Student: Which surface of the target, a DUF4304 domain-containing protein from Bacillus badius, does this minibinder cover?
The target sequence is MDKKNFKESIHQSLLMQGFKKQRKFFIKEGVDTLVVIDLQKSNFSNSYYINYGFIIMQLHDNNKNVNLGNTDIKLRMRAFIEDKSMPEFDLDNDKLTEEILKFSLEKEYKENIEPSLDTKGLRNLFIKYSGLENSVSPEVRGILNIG
The starting binder is MTISEKIAELRKELEANGWSDEREKLKARAKELKAEVEAAGTPEDPELADELGYIAWIYLGIR

Tutor: It covers a set of target strands bearing Asp38, Tyr49 and Arg76, a loop carrying Phe44, and a neighbouring stretch around Asn134. Every structure here, and every gain, loss or tie in binding, is computed rather than measured.

Student: What happens with phenylalanine in place of the binder's Asp50, and lysines in place of Trp57 and Gly61?

Tutor: Predicted binding is greatly reduced, and no reliable pose emerges. On the binder's third helix, Asp50 hydrogen-bonds to target Tyr49, while Trp57 rests on target Asn51, Leu68 and Lys74. Trading that ring for a positive charge near Lys74 may hurt, but the mutations aren't tested separately.

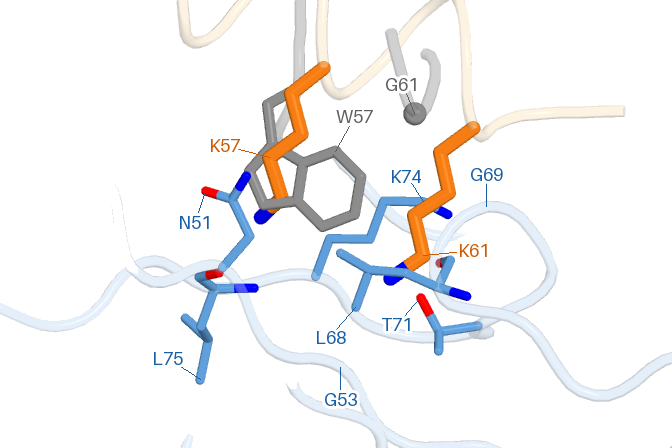
Lys57 and Lys61 overlaid on the earlier pose near target Leu68 and Lys74, with old side chains gray, new ones orange and target residues blue. Here and below, any dashes link polar atoms that lie close in one sampled model; the text goes by what most predictions agree on, which may be fewer bonds.

Student: And phenylalanine in place of Arg63, at the binder's tail?

Tutor: Predicted affinity falls sharply. Arginine forms a salt bridge with target Asp38 and a hydrogen bond to the backbone of target Leu39. Phenylalanine makes only a backbone hydrogen bond to target Gln40, so this polar patch probably suits a long, positive side chain.

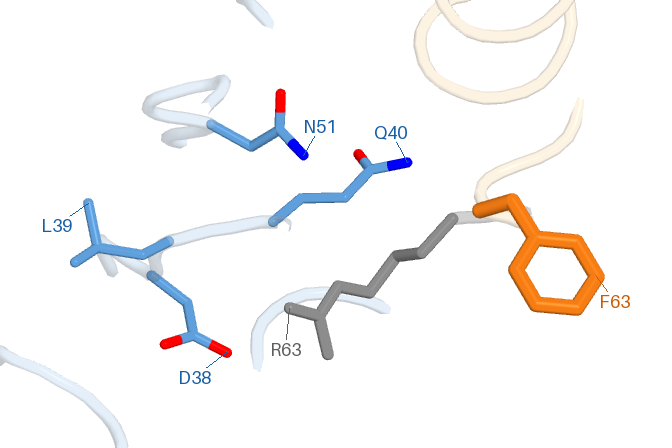
Phenylalanine replacing Arg63, beside target Asp38, Leu39 and Gln40.

Student: How about isoleucine in place of Leu14, aspartate in place of Glu38 and leucine in place of Gly41?

Tutor: This variant is predicted to bind worse. The shorter Asp38 loses glutamate's hydrogen bond to target Asn43. Leu41 reaches target Phe44, but binder Val37 and Pro43 come away from it, so the new contact may merely displace others. Ile14 has no lasting contact.

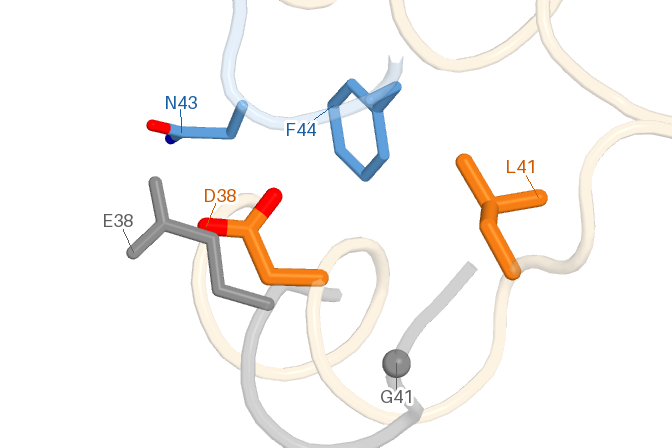
The binder's new Asp38 and Leu41, with target Asn43 and Phe44.

Student: What about glutamate in place of Tyr54?

Tutor: Predicted binding is improved, making this the best design so far. Tyrosine, on the third helix, lies against target Arg76. Glutamate keeps that contact and adds a salt bridge to target Arg78, a likely benefit of placing an acid beside arginines.

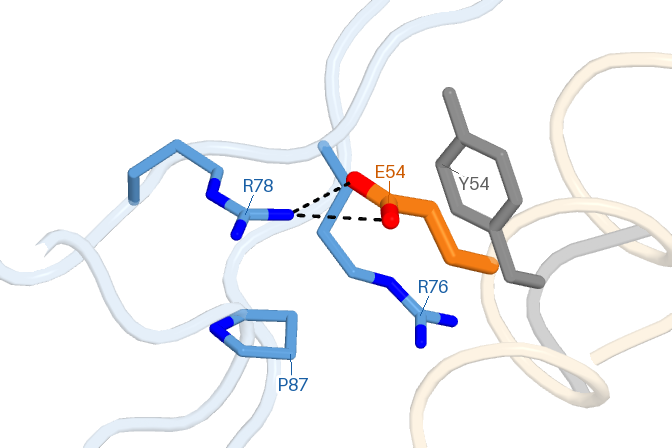
Glutamate replacing Tyr54, near target Arg76 and Arg78.

Student: Building on that, what of arginine in place of Glu22, phenylalanine in place of Lys34 and lysine in place of Gly41?

Tutor: Predicted affinity rises, and all three carry forward. Their own contacts explain little: only Phe34, on the second helix, even grazes the target, at Phe44. Elsewhere, binder Pro46 meets that ring, and the backbones of binder Ala16 and Trp19 bond to target Asn134, while Trp19 gives up bonds to target Ser135 and Val136. The effect may be indirect.

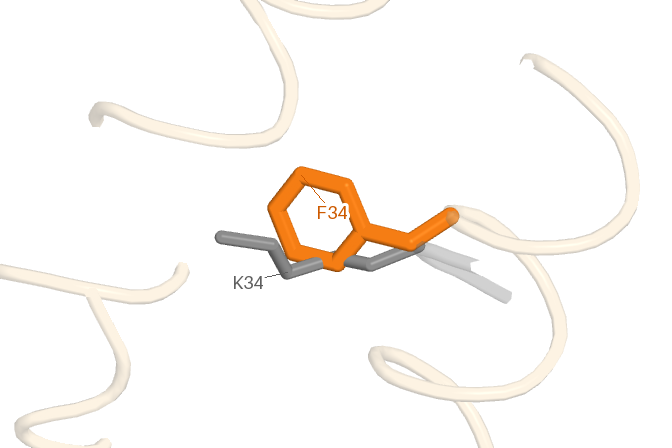
Phenylalanine replacing Lys34, with no target residue near enough to draw.

Student: Suppose phenylalanine goes in place of Trp57?

Tutor: Predicted binding is essentially unchanged, so tryptophan stays. The smaller ring still covers target Asn51, Leu68 and Lys74, though it cannot make tryptophan's hydrogen bond to the backbone of target Leu75. Aromatic packing seems to matter more than that bond.

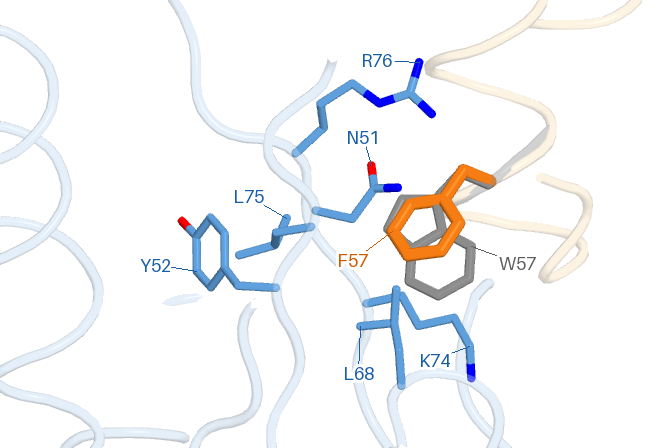
Phenylalanine replacing Trp57, among target Asn51, Leu68, Lys74 and Leu75.

Student: And aspartate in place of Glu15, arginine in place of Glu38 and phenylalanine in place of Ala49?

Tutor: The variant is predicted to bind worse. Asp15 still bonds to target Asn134, but binder Ala16 and Trp19 no longer do. Phe49 touches target Phe44 as alanine does, while Arg38 leaves it. Either loss could contribute.

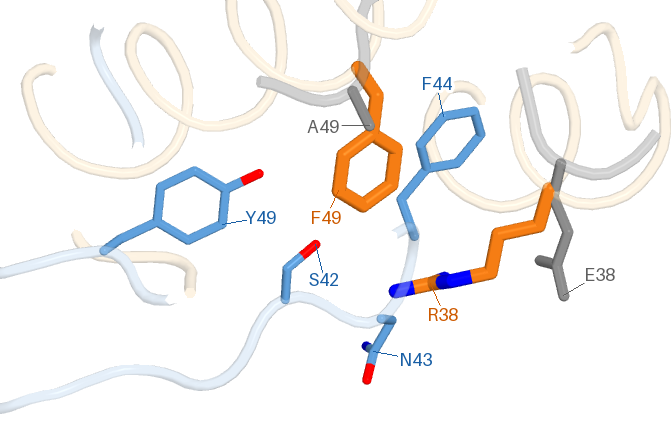
The binder's new Phe49 and Arg38, near target Asn43 and Phe44.

Student: What if tyrosine returns in place of Glu54?

Tutor: Predicted affinity falls steeply. The salt bridge to target Arg78 and the packing on target Pro87 disappear, leaving tyrosine just brushing target Arg76. The binder's backbone bonds to target Asn134 also go. This lone reversal supports the value of an acid here.

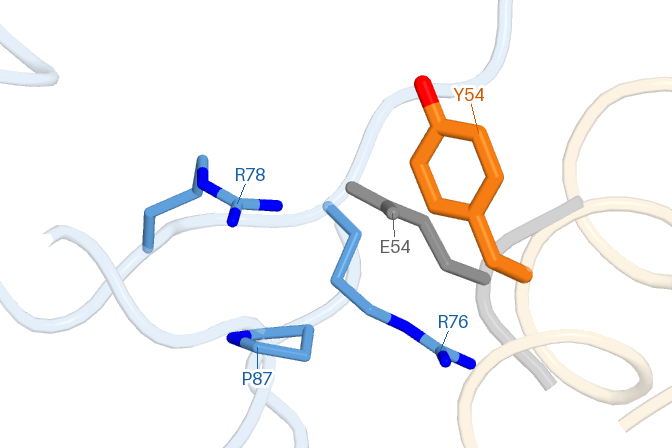
Tyrosine replacing Glu54, near target Arg76, Arg78 and Pro87.

Student: How about alanine in place of Glu38, valine in place of Ala49 and aspartate in place of Arg63?

Tutor: Predicted binding is reduced. Ala38 and Val49 both keep contact with target Phe44. Arg63 lies on target Leu68 in the best design so far, whereas aspartate hardly reaches the surface. An acid may be unwelcome near target Asp38, though binder Ala16 and Trp19 also lose their bonds to target Asn134.

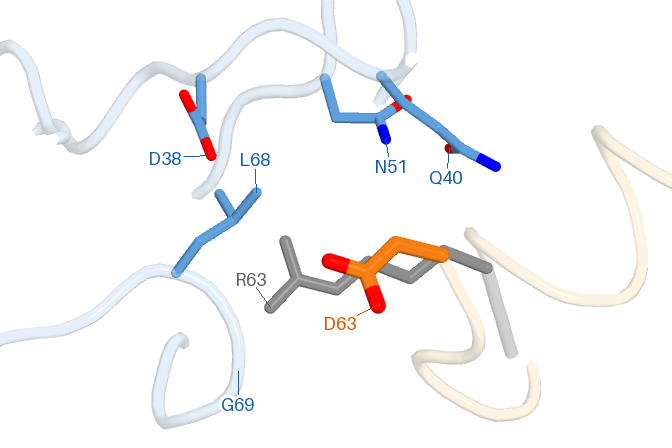
Aspartate replacing Arg63, near target Asp38, Gln40 and Leu68.

Student: What about histidine in place of Val37, serine in place of Glu54 and methionine in place of Arg63?

Tutor: This one is predicted to bind much worse. His37 loses valine's close fit against target Phe44, and short, neutral Ser54 cannot form the salt bridge to target Arg78. Met63 does pack on target Gln40 and Leu68, but without a charge. All three could share the cost.

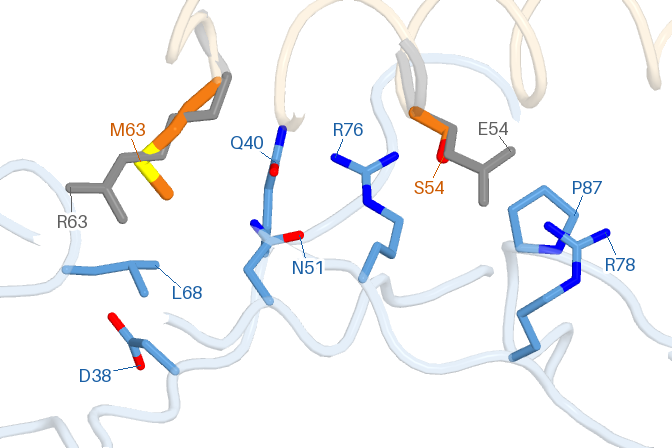
Met63 and Ser54, with target Gln40, Leu68 and Arg78.

Student: And methionine in place of Glu15, histidine in place of Gly18, glutamine in place of Glu38 and alanine in place of Arg63?

Tutor: Predicted affinity falls a long way. The binder shifts, and none of the new residues holds a steady contact. The old ones touch target Asn134, Phe44 and Leu68, so several separate footholds seem to weaken together.

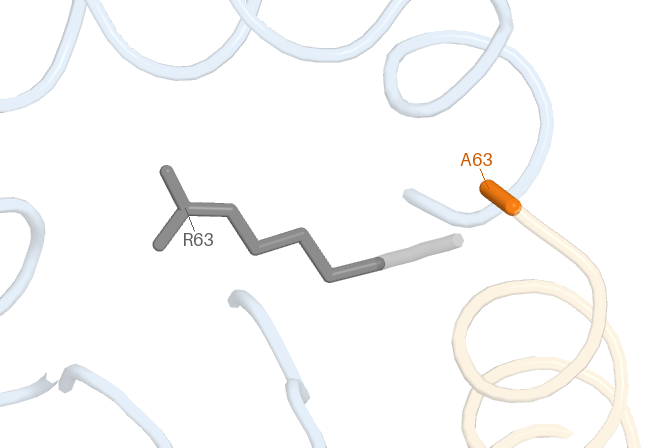
Alanine replacing Arg63, with the old binder overlaid on the new pose and no target residue close enough to draw.

Student: What does methionine in place of Pro46 do?

Tutor: It leaves predicted binding about the same, and proline is kept. Early in the third helix, proline touches target Phe44 and Ser45. Methionine retains the Phe44 contact, suggesting that another nonpolar side chain can serve.

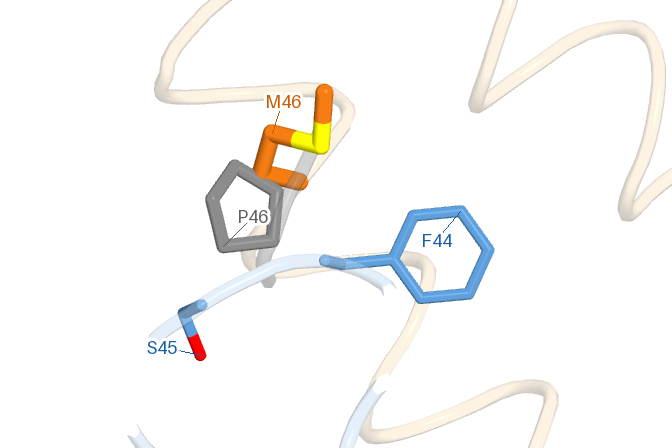
Methionine replacing Pro46, beside target Phe44 and Ser45.

Student: How about isoleucine in place of Pro46, alanine in place of Gly53, proline in place of Glu54 and glutamine in place of Arg63?

Tutor: Predicted binding is strongly reduced. Ile46 still meets target Phe44, Ala53 reaches target Tyr49, and Gln63 trades target Leu68 for Gln40. Pro54, however, forfeits the salt bridge to target Arg78 and may distort the helix, making it a plausible cause.

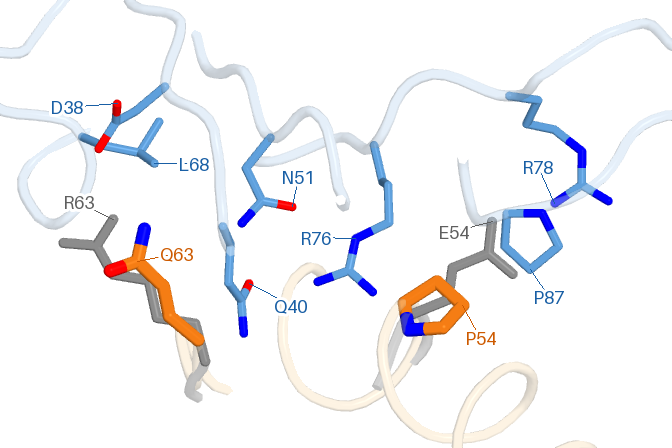
Gln63 and Pro54, near target Gln40, Arg76, Arg78 and Pro87.

Student: And glutamine in place of Glu15, tyrosine in place of Phe34, lysine in place of Ala49 and threonine in place of Tyr59?

Tutor: The variant is predicted to bind far worse, with no trustworthy pose. Tyr59 bonds to the backbone of target Gly131 and spreads over target Leu132, Asn134 and Ser135, which threonine is probably too small to do. Lys49 would also put a charge against target Phe44. Both explanations are tentative.

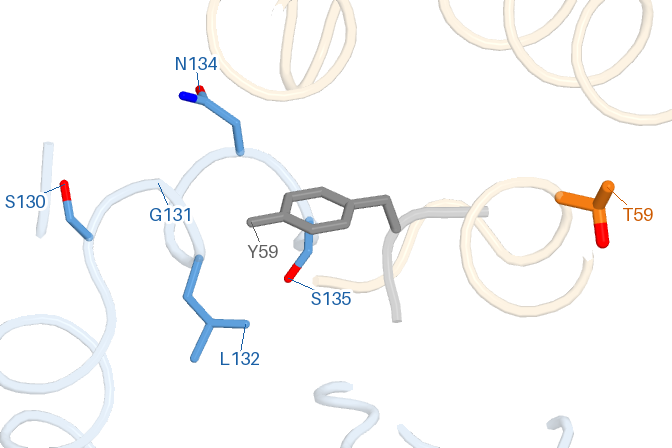
Threonine replacing Tyr59, overlaid on the earlier pose by target Gly131, Leu132, Asn134 and Ser135.

Student: What of asparagine in place of Glu38, tyrosine in place of Asp50, proline in place of Ile58 and arginine in place of Gly61?

Tutor: Predicted affinity falls heavily, and the pose is too uncertain to read. Proline could break the helix where Ile58 rests on target Leu75. Tyrosine would ease Asp50's repulsion from target Glu88 but might disrupt its bond to target Tyr49. No single cause can be identified.

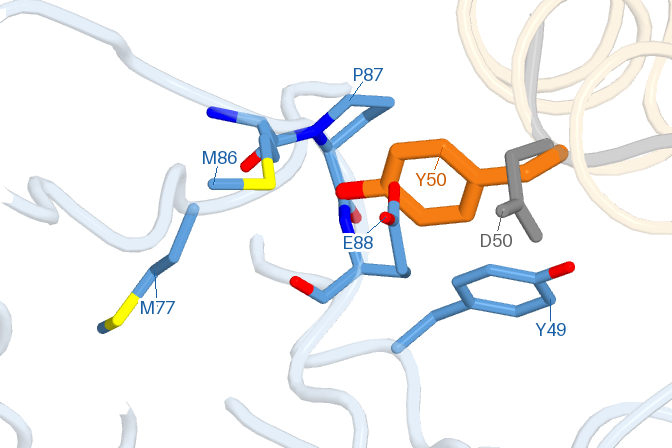
Tyrosine replacing Asp50, overlaid on the earlier pose near target Tyr49 and Glu88.

Student: What about valine in place of Ala16?

Tutor: Predicted binding is effectively unchanged, and alanine stays. On the first helix, its backbone bonds to target Asn134, which valine only skims. That particular bond appears dispensable.

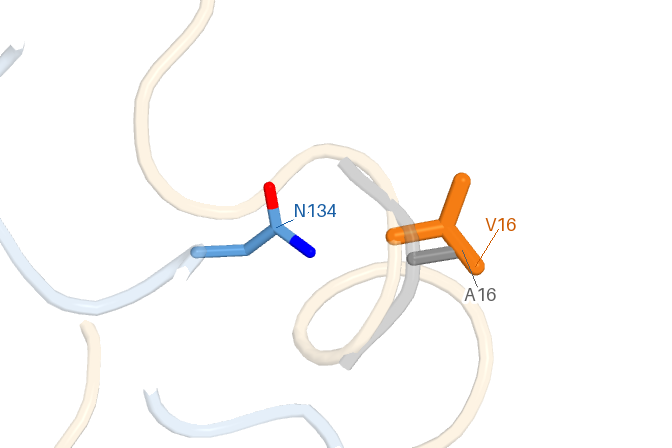
Valine replacing Ala16, next to target Asn134.

Student: And tyrosine in place of Glu54, arginine in place of Ile58 and aspartate in place of Arg63?

Tutor: Predicted binding is reduced by a wide margin. Tyr54 lacks the salt bridge to target Arg78, Arg58 loses isoleucine's packing on target Leu75, and Asp63 leaves target Leu68 for a bond to the backbone of target Gly69. Tyrosine alone causes a large predicted drop, so the others' share is unclear.

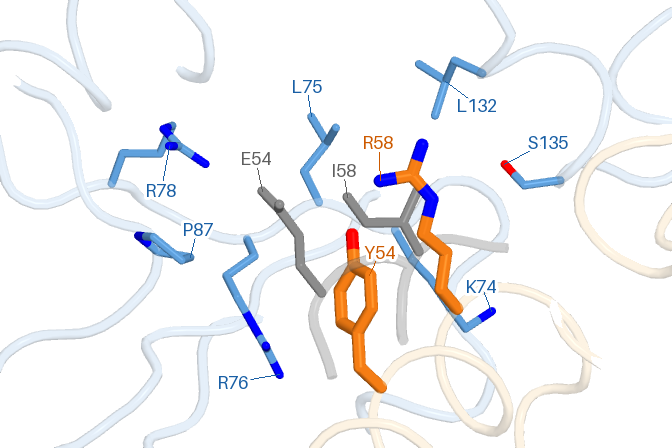
Arg58 and Tyr54, near target Leu75, Arg76 and Arg78.

Student: How about tyrosine in place of Leu26, valine in place of Ala30, serine in place of Asp45 and leucine in place of Glu47?

Tutor: This variant is predicted to bind better, and all four are kept. Positions 26 and 30, on the second helix, have no steady target contact before or after. Ser45 grazes target Phe44 as aspartate does, and Leu47 skims target Glu88, while binder Arg63 gains packing on target Gln40. Removing negative charge near Glu88 might help, but the contacts don't settle it.

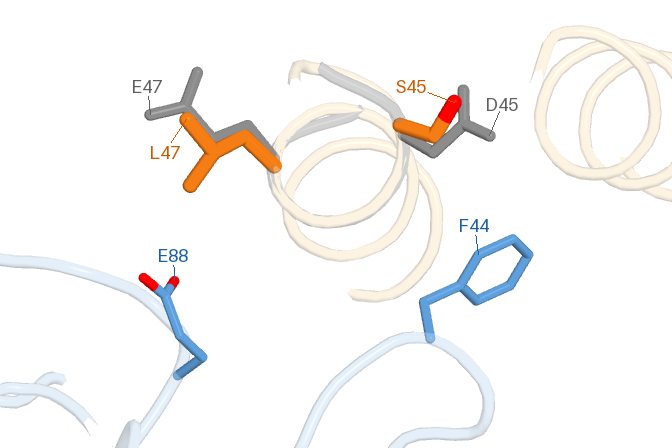
Ser45 and Leu47, near target Phe44 and Glu88.

Student: Which design comes out best overall?

Tutor: That one, with a confidently modelled interface and predicted binding far better than the start's. It carries Arg22, Tyr26, Val30, Phe34, Lys41, Ser45, Leu47 and Glu54.
Its sequence is MTISEKIAELRKELEANGWSDRREKYKARVKELFAEVEAAKTPESPLLADELGEIAWIYLGIR

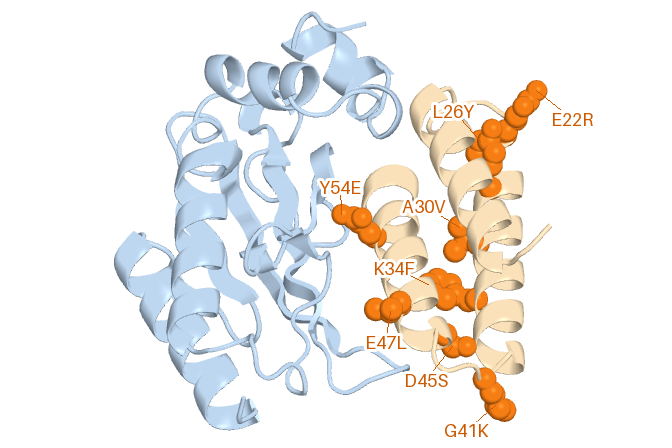
The final complex, with the target pale blue, the binder pale orange and side chains that differ from the start as orange spheres.

Student: So what does this target want from a binder?

Tutor: The predictions favor complementary charges: glutamate at binder position 54 for target Arg78, and arginine at 63 for target Asp38. Single mutations support both. They also favor an aromatic ring at 57, where tryptophan and phenylalanine do about equally well.

With less direct evidence, they favor nonpolar side chains at binder positions 37, 46 and 49 around target Phe44, Asp50 bonding to target Tyr49, and Ile58 on target Leu75. Binder Trp19, Tyr59 and the backbone at Glu15 hold the stretch around target Asn134.

Avoid giving up either charge, since every variant that does so is predicted to bind worse. Be wary of prolines in the middle of the third helix and of positive charges at 49, 57, 58 or 61, although these appear only alongside other mutations.